The target is an ASCH domain-containing protein from Hyphomicrobiales, possibly a single domain of it.

Target sequence: MKALTIYQPWASLVLIGAKPYEFRKWNFIDRPGGRALLNKRIVIHAASRPVHDDEVADLLRKLAVAEQRGASQDLDHGTALKVDLARTLLTRVYAAHSHVPILPLRCGLGTAVLGRPRRPEALFGGSVADSKRFDQHVWAWPLSDVQPFDAPIPARGQQGFWDWELGQQAA

Starting minibinder: MKLTLLEKTEFYLRRILKLKRIMARAVREGSGAARRRYRRAERKKARAVAKLIRTREKVKAEGKR

This is the structural model for those sequences.
């Protein structure tokens, strides 16, 4: 089974169902072995990178704008996040003390089914961003049928898609 | 001048971030004076978080017309 490493808090947003698309600069189908990942279950792995408070604040600002427009229940087209679910997690993360992290790092969180990449403009009718890394919002990778693990599983991650079993052994 | 609900949200987000940075610096310093600064910032942060939550509830209510 392959794994994909995502920064927190976005990895946890996937696992709670708040983030149905992962944004990347590249289309995984164009890479060697990429076609074999279409409609396959992958592990969602949280990076070792700590949560950055300014990134959480940025997301909370964007969600407040979405809520003002009445987008509280559904996918907000400006962020591609489900507003109520994302706000709930991100408010807890932002309220936490910086020296007491509340999201797991360097671990597998669960699994999801990886779908065919789409252009964000085709999905959302305009610009979309769930971070200030604007250059990463070129391809939207659908993530469906999210299944959390009972508990986070320690694992060492790599760039791109990597072998989940080897990453567990290297933990 | 009155702030809109979204401007108030931005204000409290920035205030909380500043207080979190003060707290993080105080943990790194570790002195008795730093512990007092930490506790004061922690109380201020708790109040700012409560105000953020109340302001956000008002934003959500206004959007549900």
């Amino acid at each position: 089974m392959k794994a994909l490493t995502i920064y927190q808090p976005w990895a946890s947003l996937v696992l709670i169902g708040a983030k149905p698309y992962e944004f990347r600069k590249w289309n995984f189908i164009d890479r060697p072995g990429g076609r074999a990942l279409l409609n396959k279950r992958i592990v969602i792995h949280a990076a070792s990178r700590p949560v950055h408070d300014d990134e959480v604040a940025d997301l909370l600002r964007k969600l407040a704008v979405a809520e003002q427009r009445g987008a509280s229940q559904d996918l907000d087209h400006g962020t591609a996040l489900k507003v109520d679910l994302a706000r709930t997690l991100l408010t807890r993360v932002y309220a936490a003390h910086s020296h007491v992290p509340i999201l797991p790092l360097r671990c597998g969180l669960g699994t999801a089914v990886l779908g065919r990449p789409r252009r964000p403009e085709a999905l959302f009718g305009g610009s979309v961003a769930d971070s200030k890394r604007f250059d990463q919002h070129v391809w939207a990778w659908p993530l469906s049928d999210v299944q959390p693990f009972d508990a986070p599983i320690p694992a060492r991650g790599q760039q791109g898609f990597w072998d989940w079993e080897l990453g567990q052994q290297a933990a | 001048m009155k702030l809109t609900l979204l401007e108030k949200t931005e204000f409290y987000l920035r205030r909380i971030l500043k207080l979190k940075r003060i707290m993080a610096r105080a943990v790194r310093e570790g002195s008795g004076a730093a512990r007092r600064r930490y506790r004061r910032a922690e109380r201020k942060k708790a109040r700012a978080v409560a105000k953020l939550i109340r302001t956000r509830e008002k934003v959500k209510a206004e959007g549900k017309r």

All the structures and outcomes described here were computed, and none was measured in an experiment.

## Step 1: Leu13→Trp

The mutation Leu13→Trp, in the binder's first helix, made a far poorer predicted binder. Leucine had packed against the target's Leu60, Arg61 and Tyr94, with a backbone hydrogen bond to Tyr94. With tryptophan, no reliable binding arrangement emerged, probably because the indole was too large for that space. The starting design remained the current lead.

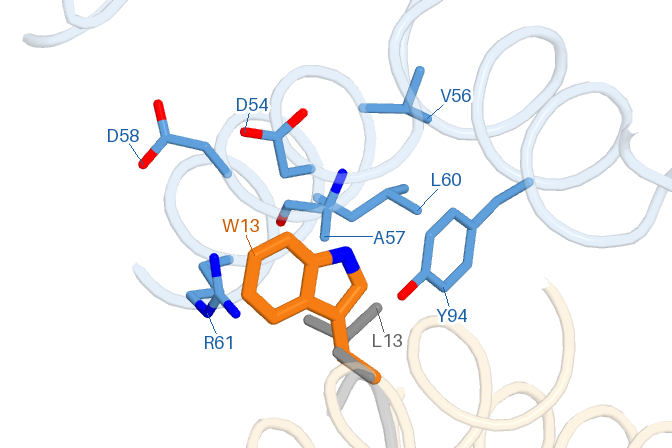
Leu13→Trp overlaid on the earlier pose near target Leu60, Arg61 and Tyr94, with the old side chain gray, the new one orange and target residues blue. In every panel, a dashed line is a polar contact in that particular model; the text goes by what most predictions agree on, which may be fewer bonds.

## Step 2: Glu10→Asp

Predicted affinity rose with Glu10→Asp, and this variant became the current lead. Glutamate, on the first helix, had both packed against the target's Arg61 and formed a salt bridge with it. Aspartate kept only the salt bridge. The shorter side chain may have held the charge pair with less flexibility to lose, though the contacts alone did not explain the gain.

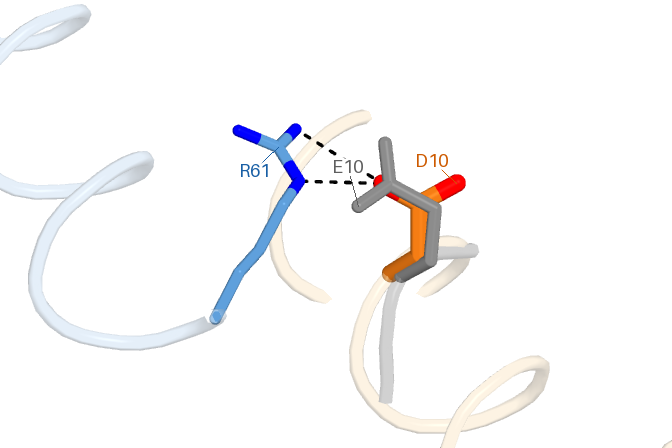
Glu10→Asp beside target Arg61.

## Step 3: Lys20→Ser

Lys20→Ser was predicted to impair binding. From the first helix, lysine had made a salt bridge with the target's Asp53 and hydrogen bonds to the backbone of Tyr94 and Ala96. Serine, short and uncharged, only grazed Asp53. The binder's Lys45 shifted its contacts and its Ile53 reached target Thr91, but this apparently did not replace the lost network.

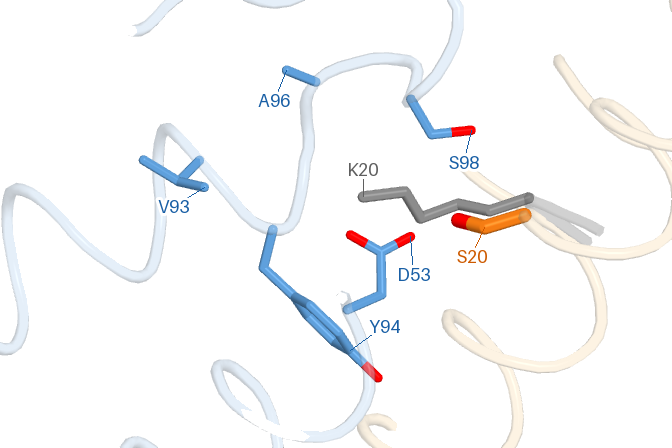
Lys20→Ser with target Asp53, Tyr94 and Ala96.

## Step 4: Leu13→Val, Leu17→Phe, Val59→Ile

Together, Leu13→Val, Leu17→Phe and Val59→Ile gave a poorer predicted binder. Val13 kept target Tyr94 but exchanged Leu60 and Arg61 for Ala57. Phe17 added contacts with Asp54 and Tyr94 to the existing one with target Asp53. On the second helix, Ile59 packed as valine had, while the binder's Glu62 lost its hydrogen bond to target Gln68. Underfilling at position 13 was a plausible cause, but was not tested separately.

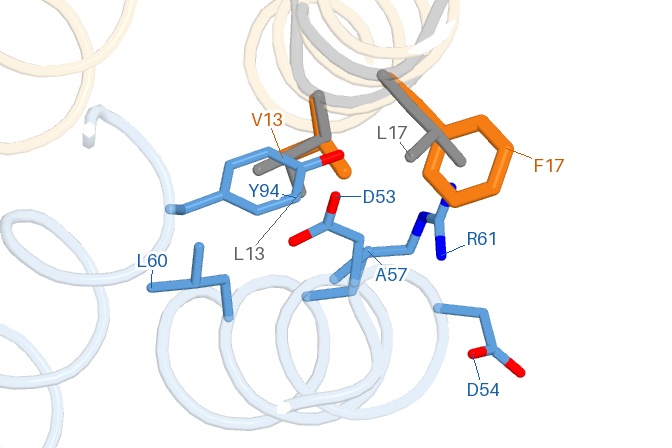
Leu13→Val and Leu17→Phe among target Asp53, Asp54, Ala57, Leu60, Arg61 and Tyr94.

## Step 5: Glu62→Val

Glu62→Val left predicted binding about the same, so it was not kept. Near the end of the second helix, a hydrogen bond to the target's Gln68 gave way to packing against the same residue. Either kind of contact seemed acceptable there.

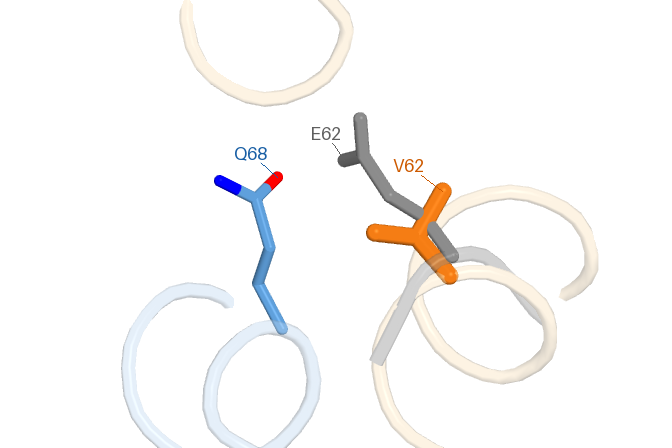
Glu62→Val next to target Gln68.

## Step 6: Lys20→Tyr

With Lys20→Tyr, predicted affinity fell sharply, and the binder could not be placed with confidence. Tyrosine could not reproduce an ammonium group's simultaneous bonds to target Asp53 and the backbone of Tyr94 and Ala96. Its rigid ring may also have crowded the site, which would explain why it fared worse than serine.

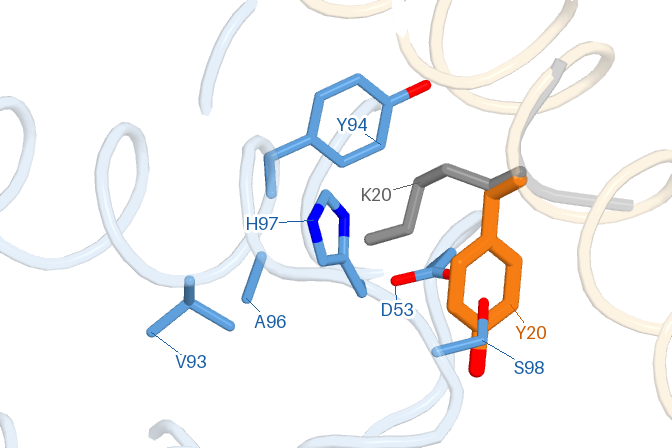
Lys20→Tyr superimposed on the earlier pose, with target Asp53, Tyr94 and Ala96.

## Step 7: Val59→Ile

On its own, Val59→Ile made no appreciable difference to predicted binding and was not adopted. Both side chains packed against the target's Glu67 and Gln68, so there appeared to be room for an extra carbon but no reward for it. This pointed to positions 13 and 17 as the likelier source of the loss in step 4.

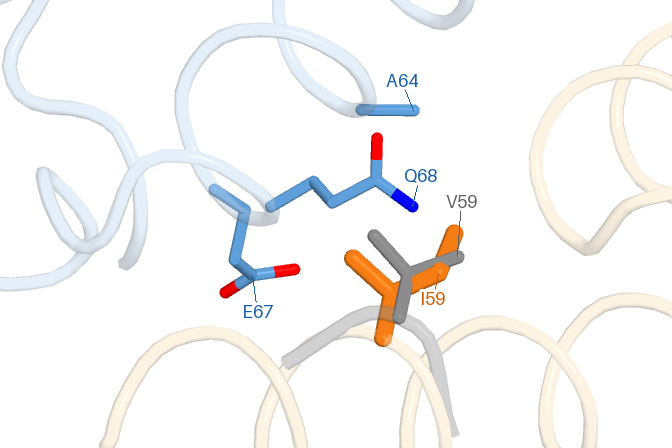
Val59→Ile against target Ala64, Glu67 and Gln68.

## Step 8: Ile16→Tyr

Ile16→Tyr was predicted to impair binding severely. Isoleucine had rested on the target's Tyr94 from the first helix, and the variant had no dependable docked position. A long aromatic side chain probably could not fit so close to the target's surface.

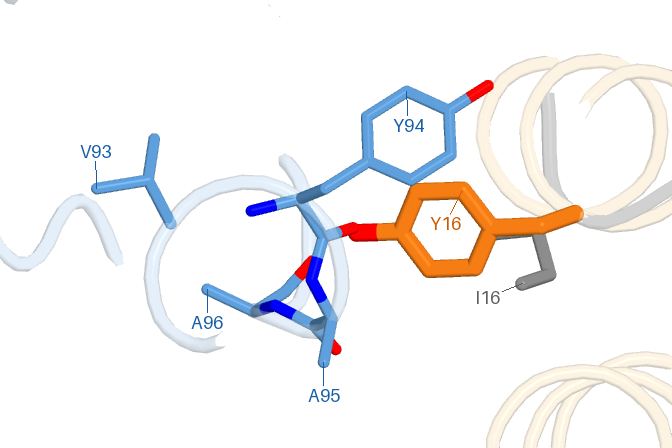
Ile16→Tyr laid onto the earlier pose, beside target Val93, Tyr94, Ala95 and Ala96.

## Step 9: Asp10→Tyr, Leu13→Thr, Ala24→Gly

The combination of Asp10→Tyr, Leu13→Thr and Ala24→Gly produced a much poorer predicted binder, with no trustworthy model of the complex. It removed the charge that paired with target Arg61 and put a small polar residue where leucine had packed. Ala24 had only brushed target Ser98, but glycine could have loosened the helix. Any of the three might have contributed.

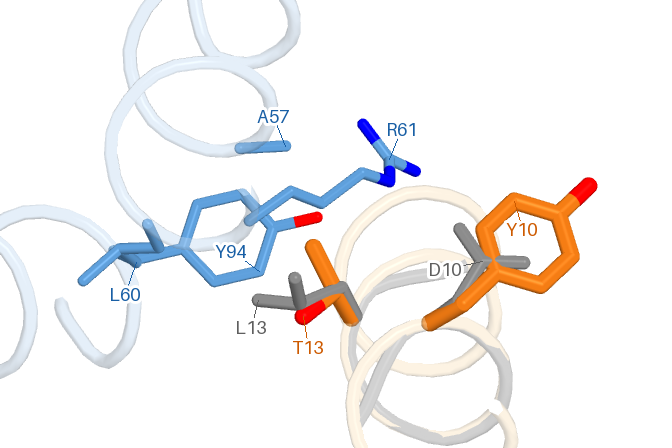
Leu13→Thr and Asp10→Tyr overlaid on the earlier pose, near target Leu60, Arg61 and Tyr94.

## Step 10: Leu13→Phe, Ile16→Phe, Lys20→Arg

Predicted affinity fell steeply when Leu13→Phe, Ile16→Phe and Lys20→Arg were combined, and no convincing binding mode was found. All three original residues had contacted the target's Tyr94, and all three replacements were larger, so crowding was a reasonable suspect. Arginine did preserve the positive charge facing target Asp53, but its own effect could not be separated.

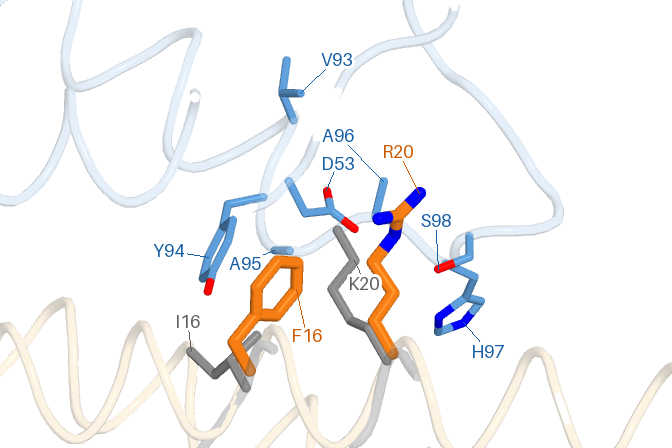
Lys20→Arg and Ile16→Phe superimposed on the earlier pose, with target Asp53, Tyr94 and Ala96.

## Step 11: Leu13→Phe

Leu13→Phe alone was a far poorer predicted binder. The ring retained leucine's contacts with target Leu60, Arg61 and Tyr94, including the backbone hydrogen bond, and the binder's Arg56 even gained packing on target Ala64. The contacts therefore did not account for the loss. As with tryptophan, a flat ring may have fitted less comfortably than a branched aliphatic chain.

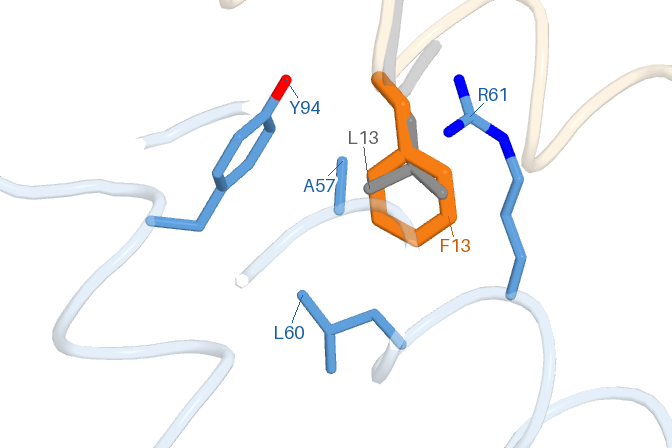
Leu13→Phe among target Ala57, Leu60, Arg61 and Tyr94.

## Step 12: Leu6→Phe, Leu17→Asp, Tyr38→Leu

Leu6→Phe, Leu17→Asp and Tyr38→Leu were together predicted to impair binding greatly. The binder shifted on the target, with Phe6 leaving Ala64 and reaching Arg61. Asp17 lost leucine's packing on target Asp53, perhaps through charge repulsion, and Leu38 lost tyrosine's hold on His99. The binder's Leu5 and Thr9 found new contacts, but its Lys20, Val27 and Glu42 each lost one with the target's loop from Ala96 to His99. No single mutation could be blamed.

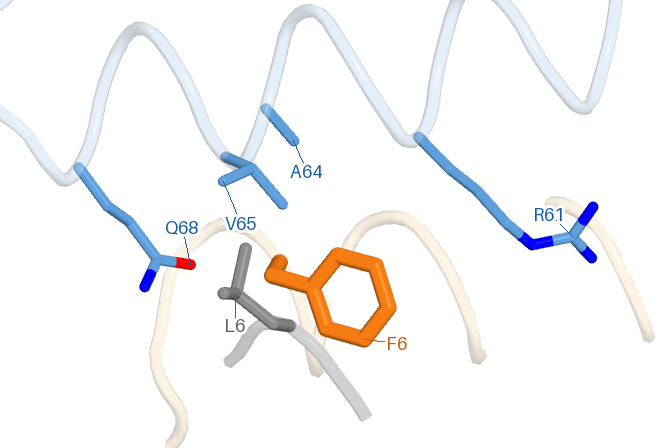
Leu6→Phe with target Arg61, Ala64, Val65 and Gln68.

## Step 13: Thr9→Val, Ile16→Val, Arg56→Gln

Thr9→Val, Ile16→Val and Arg56→Gln jointly gave a better predicted binder, which became the current lead. Val9 packed on the target's Ala64, which threonine had scarcely reached, and Val16 stayed on Tyr94. On the second helix, Arg56 had formed a salt bridge with target Glu67 but also lay close to the positively charged Arg87. Glutamine gave up both, kept the packing on Arg87 and hydrogen-bonded to Thr91.

The binder's Ile53 and Val59 also gained packing on target Thr91 and Ala64, respectively. Closer nonpolar contact and less repulsion could both have helped, though no mutation was isolated.

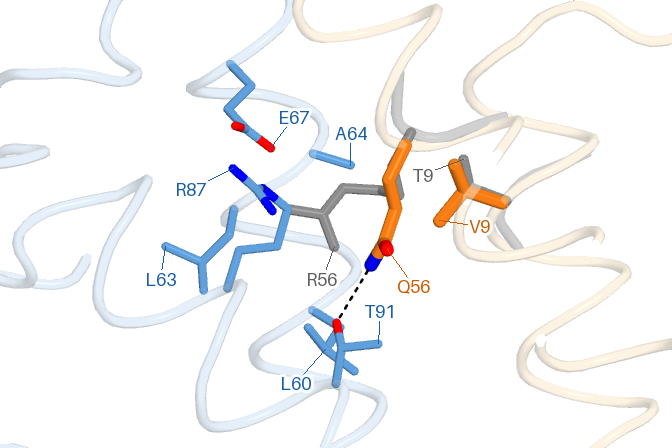
Arg56→Gln and Thr9→Val near target Ala64, Glu67, Arg87 and Thr91.

## Step 14: Val59→Lys

Predicted affinity fell with Val59→Lys. Valine had packed against the target's Ala64, Glu67 and Gln68, whereas lysine made no stable contact, even with the acidic Glu67 nearby. The binder's Leu6 also moved off Ala64 toward Arg61. Given that isoleucine had been tolerated, the position seemed to prefer a compact hydrophobic residue.

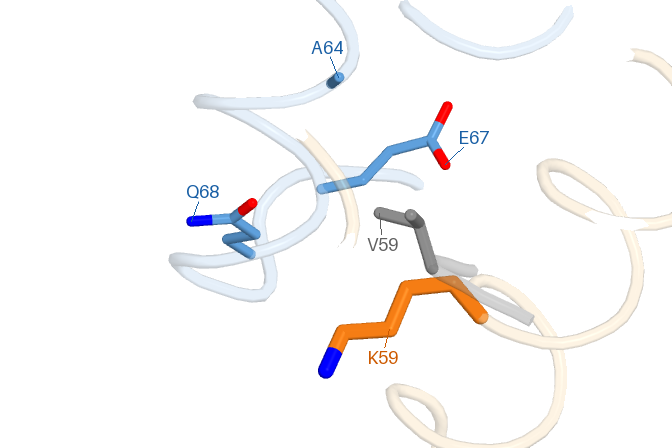
Val59→Lys beside target Ala64, Glu67 and Gln68.

## Step 15: Arg14→Thr

Predicted binding was essentially unchanged by Arg14→Thr, and the current lead stood. Arginine, on the first helix, had sat near the like charge of target Arg61, while threonine made only glancing contact with Arg61 and Tyr94. Any repulsion was presumably mild, since removing it brought no clear benefit.

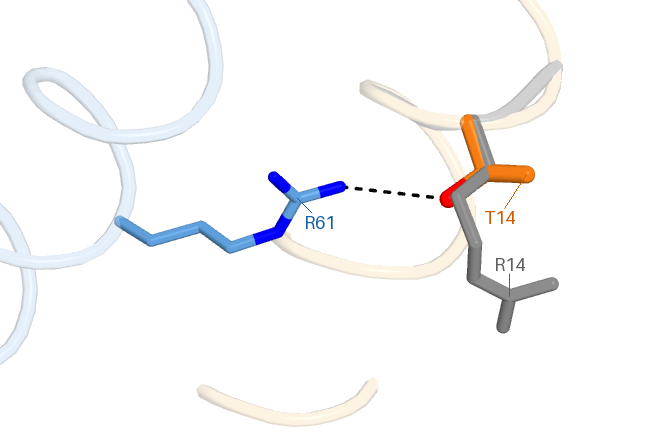
Arg14→Thr near target Arg61.

## Step 16: Tyr38→Gln

Tyr38→Gln was about as good a predicted binder as the current lead, which it did not replace. Tyrosine, on the second helix, had both packed on and hydrogen-bonded to the target's His99, and glutamine hardly reached it. That contact apparently contributed little.

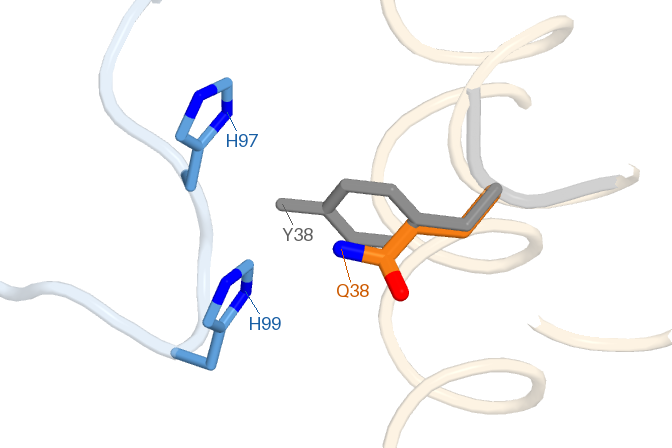
Tyr38→Gln with target His97 and His99.

## Step 17: Leu13→Trp

Introduced into the current lead, Leu13→Trp again lowered predicted affinity drastically. This time the complex could be modelled. Tryptophan kept target Arg61 and Tyr94 but exchanged Leu60 for Ala57, and the binder's Val9 and Val59 both lost target Ala64. This suggested that the bulky ring propped the binder away from the target helix.

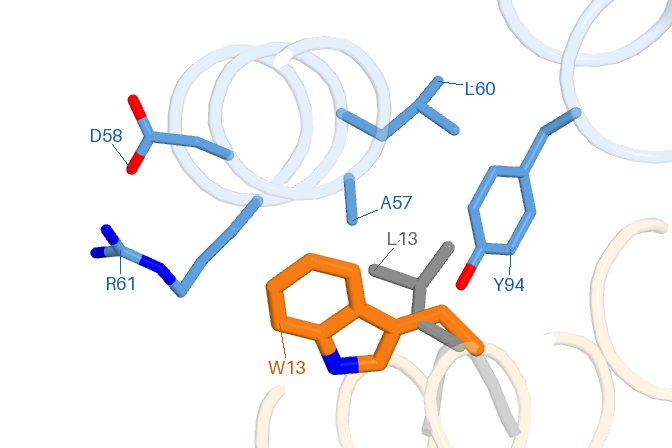
Leu13→Trp among target Ala57, Leu60, Arg61 and Tyr94.

## Step 18: Arg14→Ser, Lys20→Pro, Val49→Leu

Arg14→Ser, Lys20→Pro and Val49→Leu made a much poorer predicted binder. Ser14 just touched target Arg61, and Leu49 packed on Ala95 as valine had. Pro20 kept only target Ser98, losing the salt bridge and both backbone hydrogen bonds. The binder's Met23 and Lys45 also lost target His97, and Tyr38 lost its hydrogen bond to His99. Proline, which distorts helices, was the likeliest cause, although it was not tested alone.

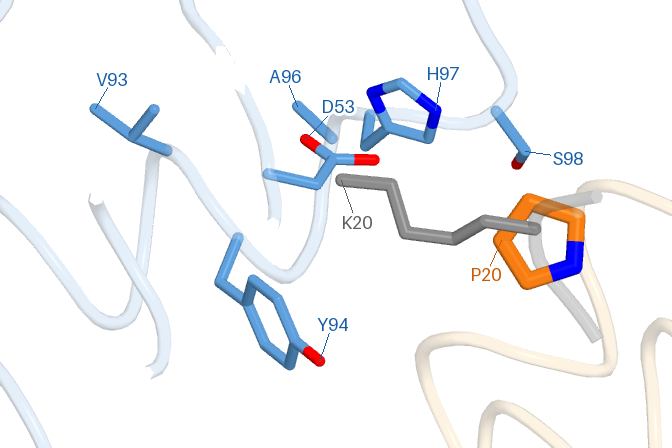
Lys20→Pro with target Asp53, Tyr94, Ala96, His97 and Ser98.

## What the predictions favor

The best design overall came from step 13 and carried Thr9→Val, Glu10→Asp, Ile16→Val and Arg56→Gln. It was a far better predicted binder than the start, with a confidently modelled interface.

Final sequence: MKLTLLEKVDFYLRRVLKLKRIMARAVREGSGAARRRYRRAERKKARAVAKLIRTQEKVKAEGKR

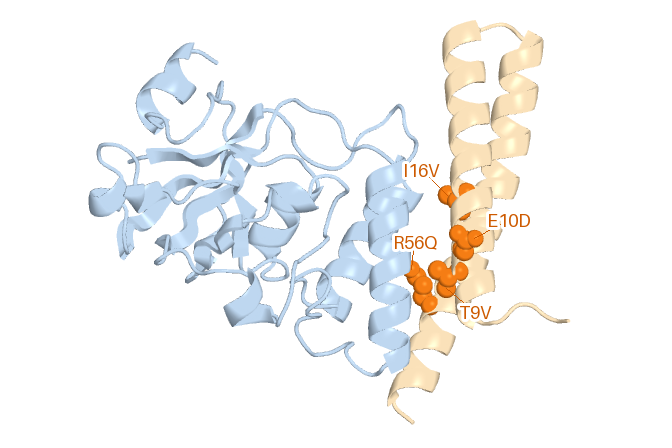
The final complex, with the target pale blue, the binder pale orange and the side chains that differ from the start as orange spheres.

The predictions favor a first helix fitted closely around the target's Tyr94. That means leucine at binder position 13, against target Leu60, Arg61 and Tyr94, and a small branched residue at 16. They also favor lysine at 20, linking target Asp53 to the backbone of Tyr94 and Ala96, and aspartate at 10, paired with target Arg61.

Around target Ala64, compact hydrophobic residues appear to suit binder positions 6, 9 and 59. Neutral glutamine suits position 56, beside target Arg87 and Thr91, although the evidence for 6, 9 and 56 came only from combined mutations. Positions 14, 38 and 62 each tolerated a substitution without gain.

The predictions argue against aromatic rings at 13 and 16, lysine at 59, and any change that dismantles the polar network of Lys20.